# Nanobody mutations against a bacterial DUF4440 domain-containing protein

Target, a bacterial DUF4440 domain-containing protein: MKANYLEESLFRELEERLLQPDVRKSAKDVMDLLADEFIEFGSSGRVFDKQQIINSLQNERIEPLTQRSITEFKTLVLATGVVLVTYRVVKYISDEQPVHSLRSSIWKLTNARWKMVFHQGTLLRES

Starting nanobody, numbered sequentially along the chain: EVQLVESGGGLVQPGGSLTLSCAASGFTSSITSTAWYRQAPGKKRELVAGITNTGDIKYADSVKGRFTISRDNAKNSVYLQMNSLRAEDTAVYYCAAMARVPGTDIFRFYWGQGTLVTVSS

In silico complex, binder last:
């Protein structure tokens, strides 16, 4: 079962928020978007829980010539209150070739709030 | 598109000061960050300082405490104040910007033509 347009735009916005530098630096904002059982398999090969992600983002350096965009965004309703999201992230780093990764997230509706329970990034190698 | 024009380069004695200016034109509202790079003869181009549209700033270690980057949004300009200049600061200085292509999620990087700074006694 596929999500309708309104549901897709909601999850697109939630994912976009997690890419914004001001949100990423805010422990409160990140805590509000992630479930307590959250797990991430990072594109680096590292595994993070909720607290580890919050700590990592707090120590993230600002790089003024870096931007990210989301493309190929899709949602799939797996069950009532459970949505799979898939997309591509393109990371622009000064005049270097952009770095691509494929992403997946699982969002779960808990007490009328959507929280991310799982995220995985897979780096696409380009030479 | 975005166009960048540097000015303010010249000959200066060691210990002296110079202010570089970078004027942006075109789709300037799409610019998300601006930076100064420099390239000395026979060396690779290196980042000197950068500033984002939200005011976050980064400096290369070799210039911290001596150089200051600032932005004037009303003039679509970014400045590099260079103090306590040394011979090793001699280089062509380039303004660069990252900007979103309007109406898309694509970002592009733009270079200016460069302005020469010579630090010599």

All structures and effects on binding here are computed predictions, plausible perhaps, but not measured.

## CDR2 and the other binding loops

Q: The binder's Asp56 forms a salt bridge with target Lys25 and touches target Ile62. What does mutating aspartate 56 to phenylalanine do?

A: Predicted affinity falls, and the start remains the running best. The mutant cannot be placed reliably on the target, perhaps because nothing here compensates for the lost charge pair.

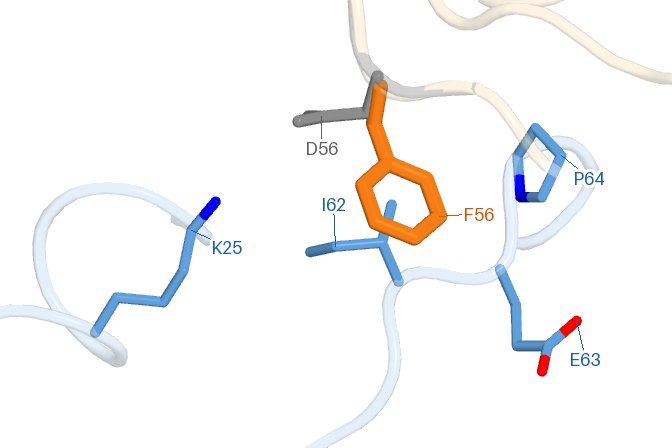
Aspartate 56 to phenylalanine, overlaid on the earlier pose, with the old side chain gray, the new orange, and target residues including Lys25 and Ile62 blue. Here and below, any dashes link polar atoms that lie close in one sampled model; the text counts only contacts that most of the models share.

Q: Binder Met98 touches target Leu65, Tyr92 and Ser94, while Phe107 meets target Gln67 and Tyr92. What follows from methionine 98 to valine, phenylalanine 107 to leucine and aspartate 56 to isoleucine?

A: Predicted binding is weaker than at the start, with no dependable pose. The missing salt bridge and the smaller CDR3 side chains could each contribute.

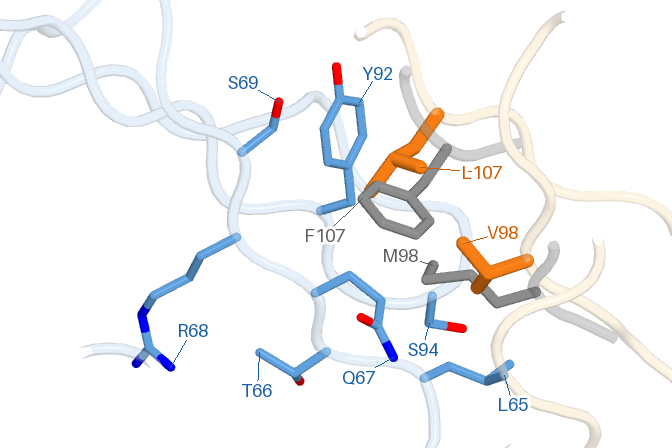
Methionine 98 to valine and phenylalanine 107 to leucine, near target Leu65, Gln67 and Tyr92.

Q: Binder Ser33 hydrogen-bonds to the target's Pro64 backbone, and Lys58 pairs with target Glu63 but lies near the like-charged Arg61. How do serine 33 to tyrosine, aspartate 56 to tyrosine and lysine 58 to asparagine fare?

A: Together they are predicted to be harmful. The binding geometry is uncertain, though removing the CDR2 salt bridges is a plausible cause.

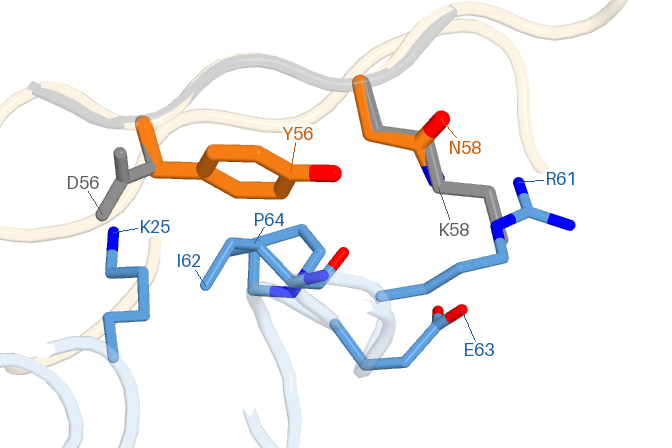
Lysine 58 to asparagine and aspartate 56 to tyrosine, overlaid on the earlier pose near target Lys25, Arg61 and Glu63.

Q: In CDR1, Thr32 rests against target Gln67. What about threonine 32 to alanine?

A: This is a predicted loss, and no clear pose emerges. Alanine may be too short to keep that contact.

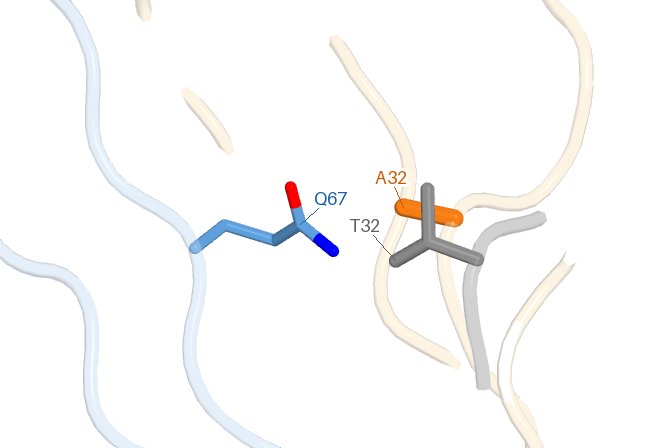
Threonine 32 to alanine beside target Gln67.

Q: Binder Ser33 both touches target Pro64 and bonds to its backbone. What is the effect of serine 33 to isoleucine?

A: Predicted affinity is about unchanged, so the start stays. Ile33 meets target Leu65 and Thr66. Binder Leu47 and Lys58 replace Ala35 and Tyr37 against that leucine, and Asp56 loses its salt bridge. These changes may cancel out.

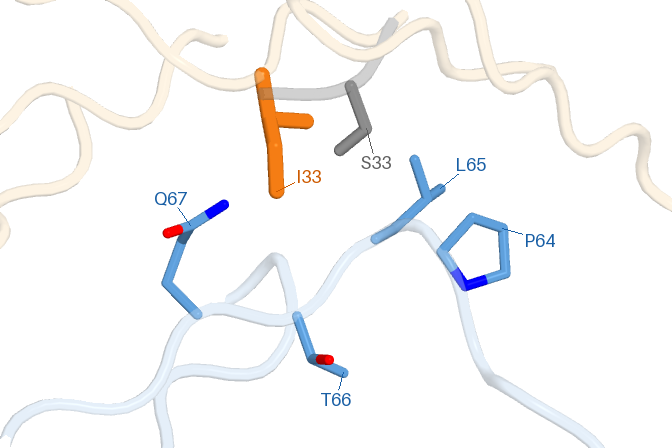
Serine 33 to isoleucine near target Pro64, Leu65 and Thr66.

Q: Binder Thr52 touches target Pro64, while Asp56 and Lys58 supply salt bridges. What comes of threonine 52 to tyrosine, aspartate 56 to phenylalanine and lysine 58 to valine?

A: Predicted affinity is far higher, and this mutant becomes the running best. Tyr52 covers target Pro21, Ile62 and Pro64, Phe56 meets target Pro21 and Asp22, and Val58 lies on target Ile62 and Pro64. Framework Tyr37 gains a hydrogen bond to target Glu63.

The target's prolines and isoleucine offer a nonpolar patch, which rings and a valine probably bury better than charged groups do. No single mutation can take the credit. Phe56 alone is a predicted loss, so its effect may depend on its neighbors.

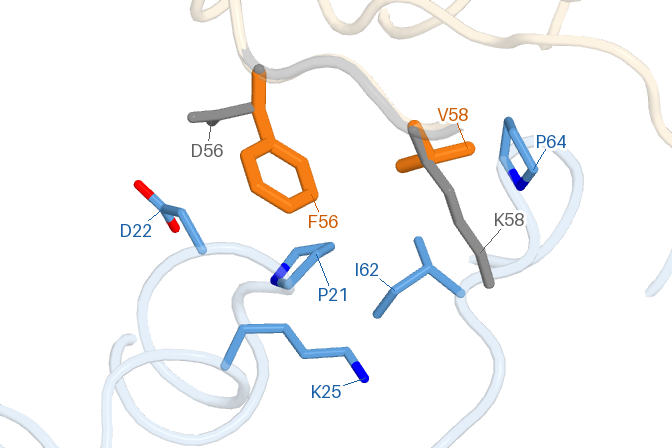
Lysine 58 to valine and aspartate 56 to phenylalanine near target Pro21, Ile62 and Pro64, with the earlier binder overlaid on the mutant's pose.

## Around target Leu65 and Tyr92

Q: Binder Val58 now touches target Ile62 and Pro64, Met98 lines target Leu65 through Gln67, and Phe109 meets target Leu65 and Tyr92 through Ser94. What about valine 58 to methionine, methionine 98 to isoleucine and phenylalanine 109 to methionine?

A: Predicted binding is weaker. Ile98 keeps the same partners, but Met58 loses target Ile62 and Met109 loses target Tyr92. The framework also gives up bonds to target Ser94 and Asp95, suggesting a poorer overall fit.

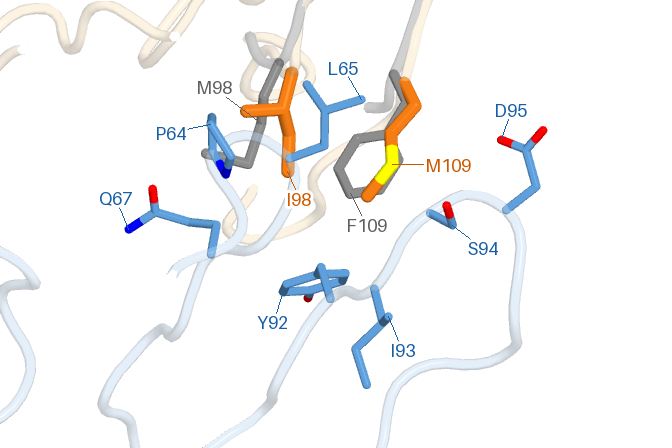
Phenylalanine 109 to methionine and methionine 98 to isoleucine, near target Leu65, Tyr92 and Ser94.

Q: With binder Phe109 spanning target Leu65 and Tyr92 through Ser94, what does phenylalanine 109 to alanine do alone?

A: Predicted affinity rises, making this the running best. Ala109 still touches target Leu65 and Ser94 but no longer Tyr92 or Ile93. The contacts do not explain the gain, although the ring may have crowded this spot.

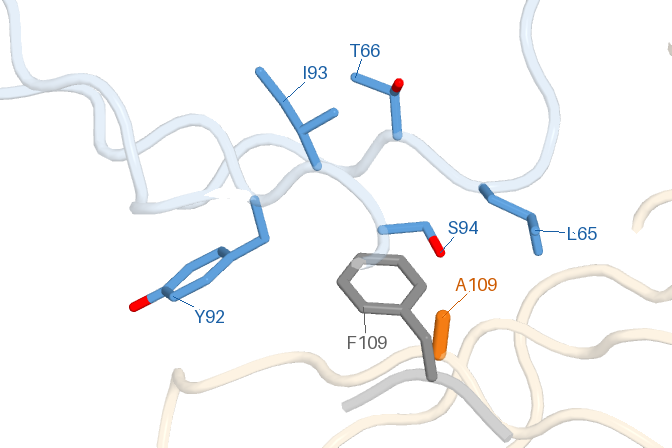
Phenylalanine 109 to alanine near target Leu65, Tyr92, Ile93 and Ser94.

Q: Binder Ala35 sits against target Pro64, Ile106 against target Tyr92, and Phe107 against target Gln67 and Tyr92. How do alanine 35 to phenylalanine, isoleucine 106 to methionine and phenylalanine 107 to glutamine fare?

A: The predicted loss is large. The pose shifts, with Phe35 reaching target Leu65, Met106 reaching target Ser69, and Gln107 bonding backbone to backbone with target Arg68. Binder Ser33 and Tyr37 lose their hydrogen bonds, possibly because bulk at position 35 displaces the target's loop.

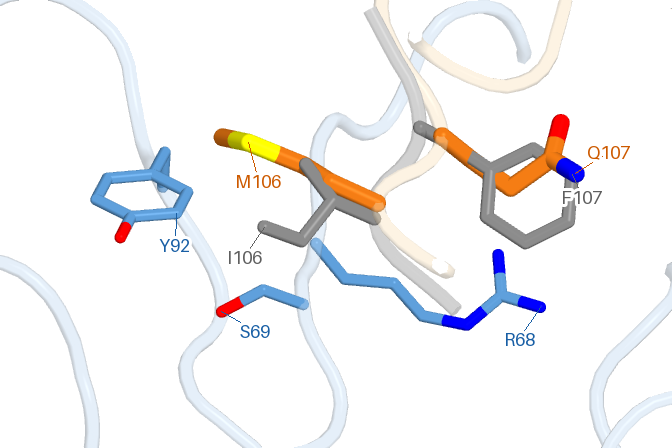
Phenylalanine 107 to glutamine and isoleucine 106 to methionine near target Arg68, Ser69 and Tyr92, with the earlier binder overlaid on the mutant's pose.

Q: Phenylalanine 107 to tyrosine adds a hydroxyl to the ring lying on target Gln67 and Tyr92. What results?

A: The mutation is predicted to be harmless but is not kept. Tyr107 has the same partners, suggesting that the ring does the work.

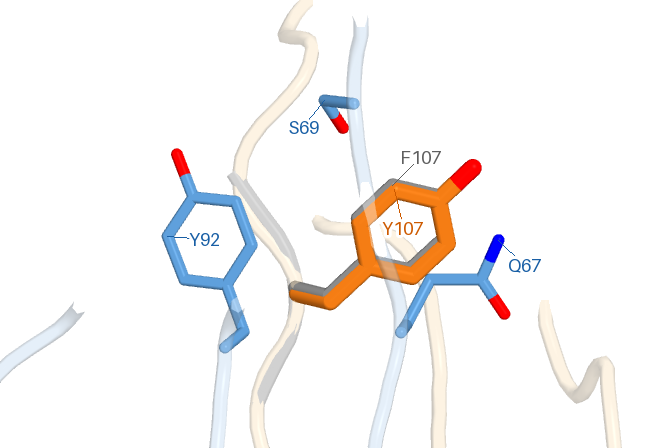
Phenylalanine 107 to tyrosine near target Gln67 and Tyr92.

Q: Binder Ser33 bonds to target Pro64, Met98 lines target Leu65 through Gln67, and Asp105 has a backbone hydrogen bond with target Ser69. What about serine 33 to alanine, methionine 98 to arginine and aspartate 105 to serine?

A: Predicted affinity falls sharply. Arg98 hydrogen-bonds to target Gln67 and the backbone of Pro64 and Thr66, but binder positions 33, 105 and 111 lose their bonds. The new bonds may not repay the cost of burying a charge beside a leucine.

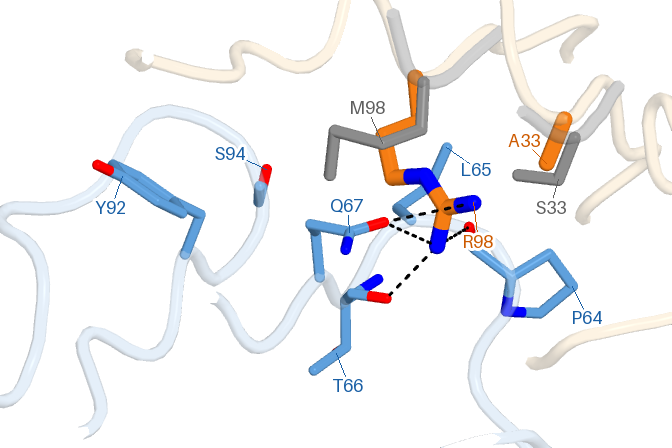
Methionine 98 to arginine and serine 33 to alanine, near target Pro64 through Gln67.

Q: Binder Ala35 touches target Pro64, while Ile106 and Phe107 share target Tyr92. What follows from alanine 35 to glycine, isoleucine 106 to valine and phenylalanine 107 to threonine?

A: Predicted affinity is lower. Gly35 has no lasting contact and Val106 only grazes target Tyr92, though Thr107 keeps the ring's partners. The smaller side chains probably bury less surface.

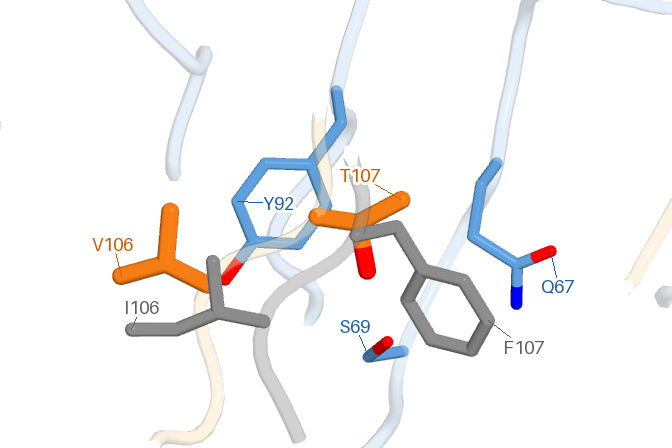
Phenylalanine 107 to threonine and isoleucine 106 to valine, near target Gln67 and Tyr92.

Q: Binder Asp105 meets target Ser69 through a backbone hydrogen bond. What does the charge reversal aspartate 105 to arginine do?

A: Predicted binding holds level, and the running best stays. Arg105 lies near the like-charged target Arg12 and makes a backbone hydrogen bond with target Tyr92. Charge seems to matter little here.

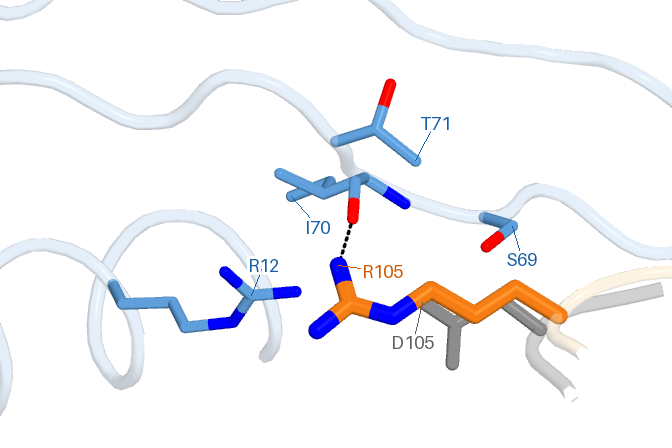
Aspartate 105 to arginine near target Arg12 and Ser69.

Q: Binder Met98 runs along target Leu65, Thr66 and Gln67. How does methionine 98 to tyrosine fare?

A: Predicted binding is far weaker. Tyr98 keeps those partners and bonds to the target's Tyr92 backbone, but binder Asp105, Ile106 and Ala109 lose contact with target Ser69, Tyr92 and Ser94, respectively. A rigid ring may pry CDR3 away where flexible methionine fits.

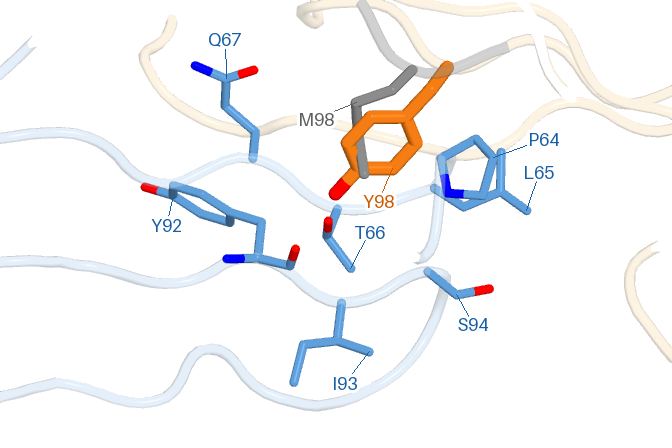
Methionine 98 to tyrosine near target Leu65, Gln67 and Tyr92.

## The proline patch and the rim

Q: Binder Tyr52 covers target Pro21, Ile62 and Pro64, Met98 adjoins target Leu65, and Ile106 touches target Tyr92. What comes of tyrosine 52 to threonine, methionine 98 to lysine and isoleucine 106 to glycine?

A: The combination is predicted to be very harmful. Thr52 misses target Ile62, Gly106 hardly reaches target Tyr92, and Lys98 bonds to the target backbone at Leu65 and Tyr92. Lost packing and a buried charge are both possible causes.

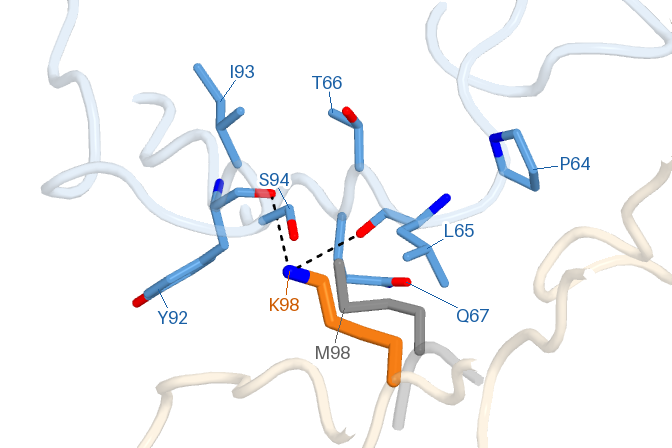
Methionine 98 to lysine near target Leu65, Gln67 and Tyr92.

Q: Binder Tyr52 and Phe56 share target Pro21, Phe56 also meets target Asp22 and Lys25, and Met98 adjoins target Leu65. What about tyrosine 52 to glycine, phenylalanine 56 to threonine and methionine 98 to aspartate?

A: Predicted affinity is far lower. The nanobody docks differently, with Thr56 bonding to target Asp95 and Asp98 to the target backbone at Ile62 and Glu63. The removed nonpolar side chains probably anchored the earlier pose.

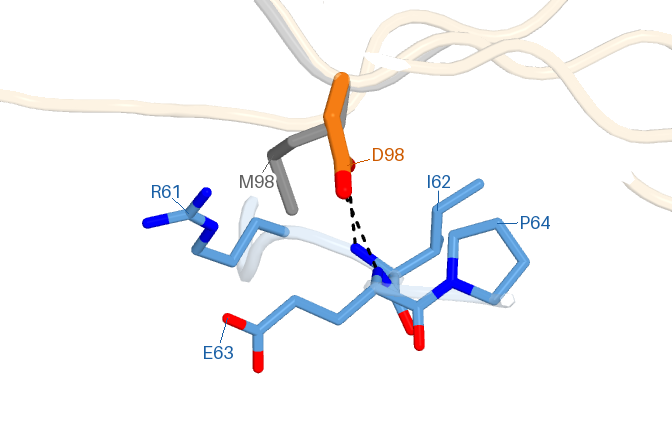
Methionine 98 to aspartate near target Arg61 through Pro64, with the earlier binder overlaid on the mutant's pose.

Q: Binder Val58 rests on target Ile62 and Pro64. What does valine 58 to isoleucine do?

A: There is no clear predicted gain or loss, so valine stays. Ile58 touches the same residues, and either branched side chain appears to fit.

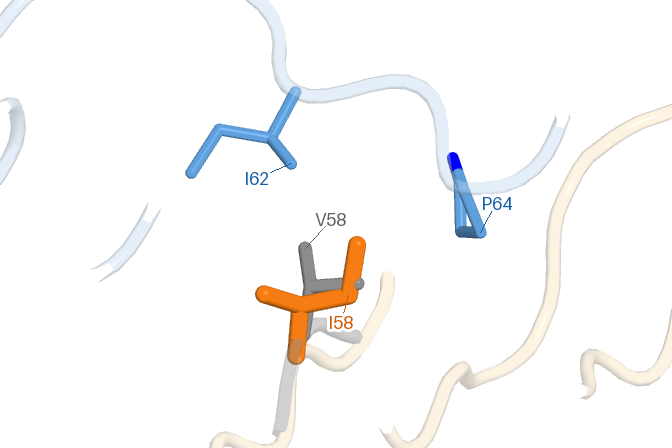
Valine 58 to isoleucine beside target Ile62 and Pro64.

Q: Binder Thr28 and Ser30 make no lasting target contact, while Asp105 bonds with target Ser69. How do threonine 28 to isoleucine, serine 30 to glycine and aspartate 105 to arginine fare?

A: They are predicted to be harmless and are not carried forward. Positions 28 and 30 stay off the interface, and Arg105, again near target Arg12, bonds to the target's Ile70 backbone. These sites appear tolerant.

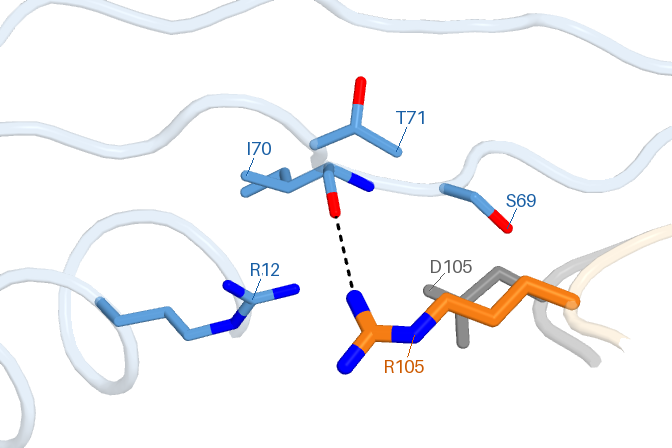
Aspartate 105 to arginine near target Arg12, Ser69 and Ile70.

## The whole interface

The overall best carries threonine 52 to tyrosine, aspartate 56 to phenylalanine, lysine 58 to valine and phenylalanine 109 to alanine. Its interface is modelled with confidence, and its predicted affinity is far higher than the start's.

Final nanobody: EVQLVESGGGLVQPGGSLTLSCAASGFTSSITSTAWYRQAPGKKRELVAGIYNTGFIVYADSVKGRFTISRDNAKNSVYLQMNSLRAEDTAVYYCAAMARVPGTDIFRAYWGQGTLVTVSS

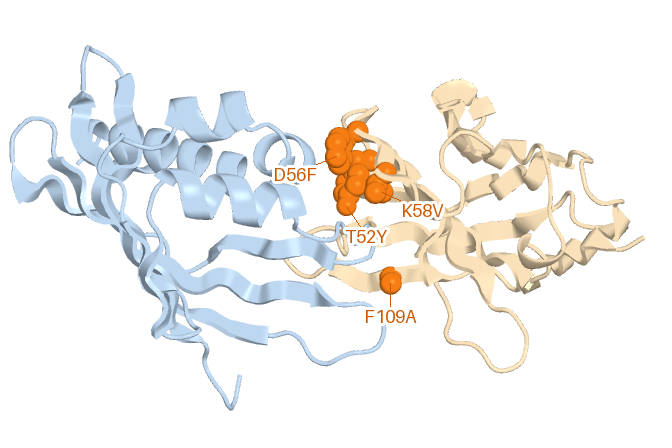
The final complex, with the target pale blue, the binder pale orange, and side chains that differ from the start as orange spheres.

The predictions favor nonpolar cover for target Pro21, Ile62 and Pro64, supplied jointly by aromatic rings at binder positions 52 and 56 and valine or isoleucine at 58. Around target Leu65, Gln67 and Tyr92, they favor flexible methionine at binder position 98, small alanine at 109, and probably isoleucine at 106 with phenylalanine or tyrosine at 107. Binder Ser33, Tyr37 and Trp111 add hydrogen bonds, and Arg45 pairs with target Asp95, while binder positions 28, 30 and 105 tolerate the changes tried.

The predictions argue against tyrosine at binder position 98. Less certainly, since these mutations come in combinations, they also disfavor charge at 98, a bulky ring at 35, and shrinking the side chains that cover target Pro21 and Tyr92.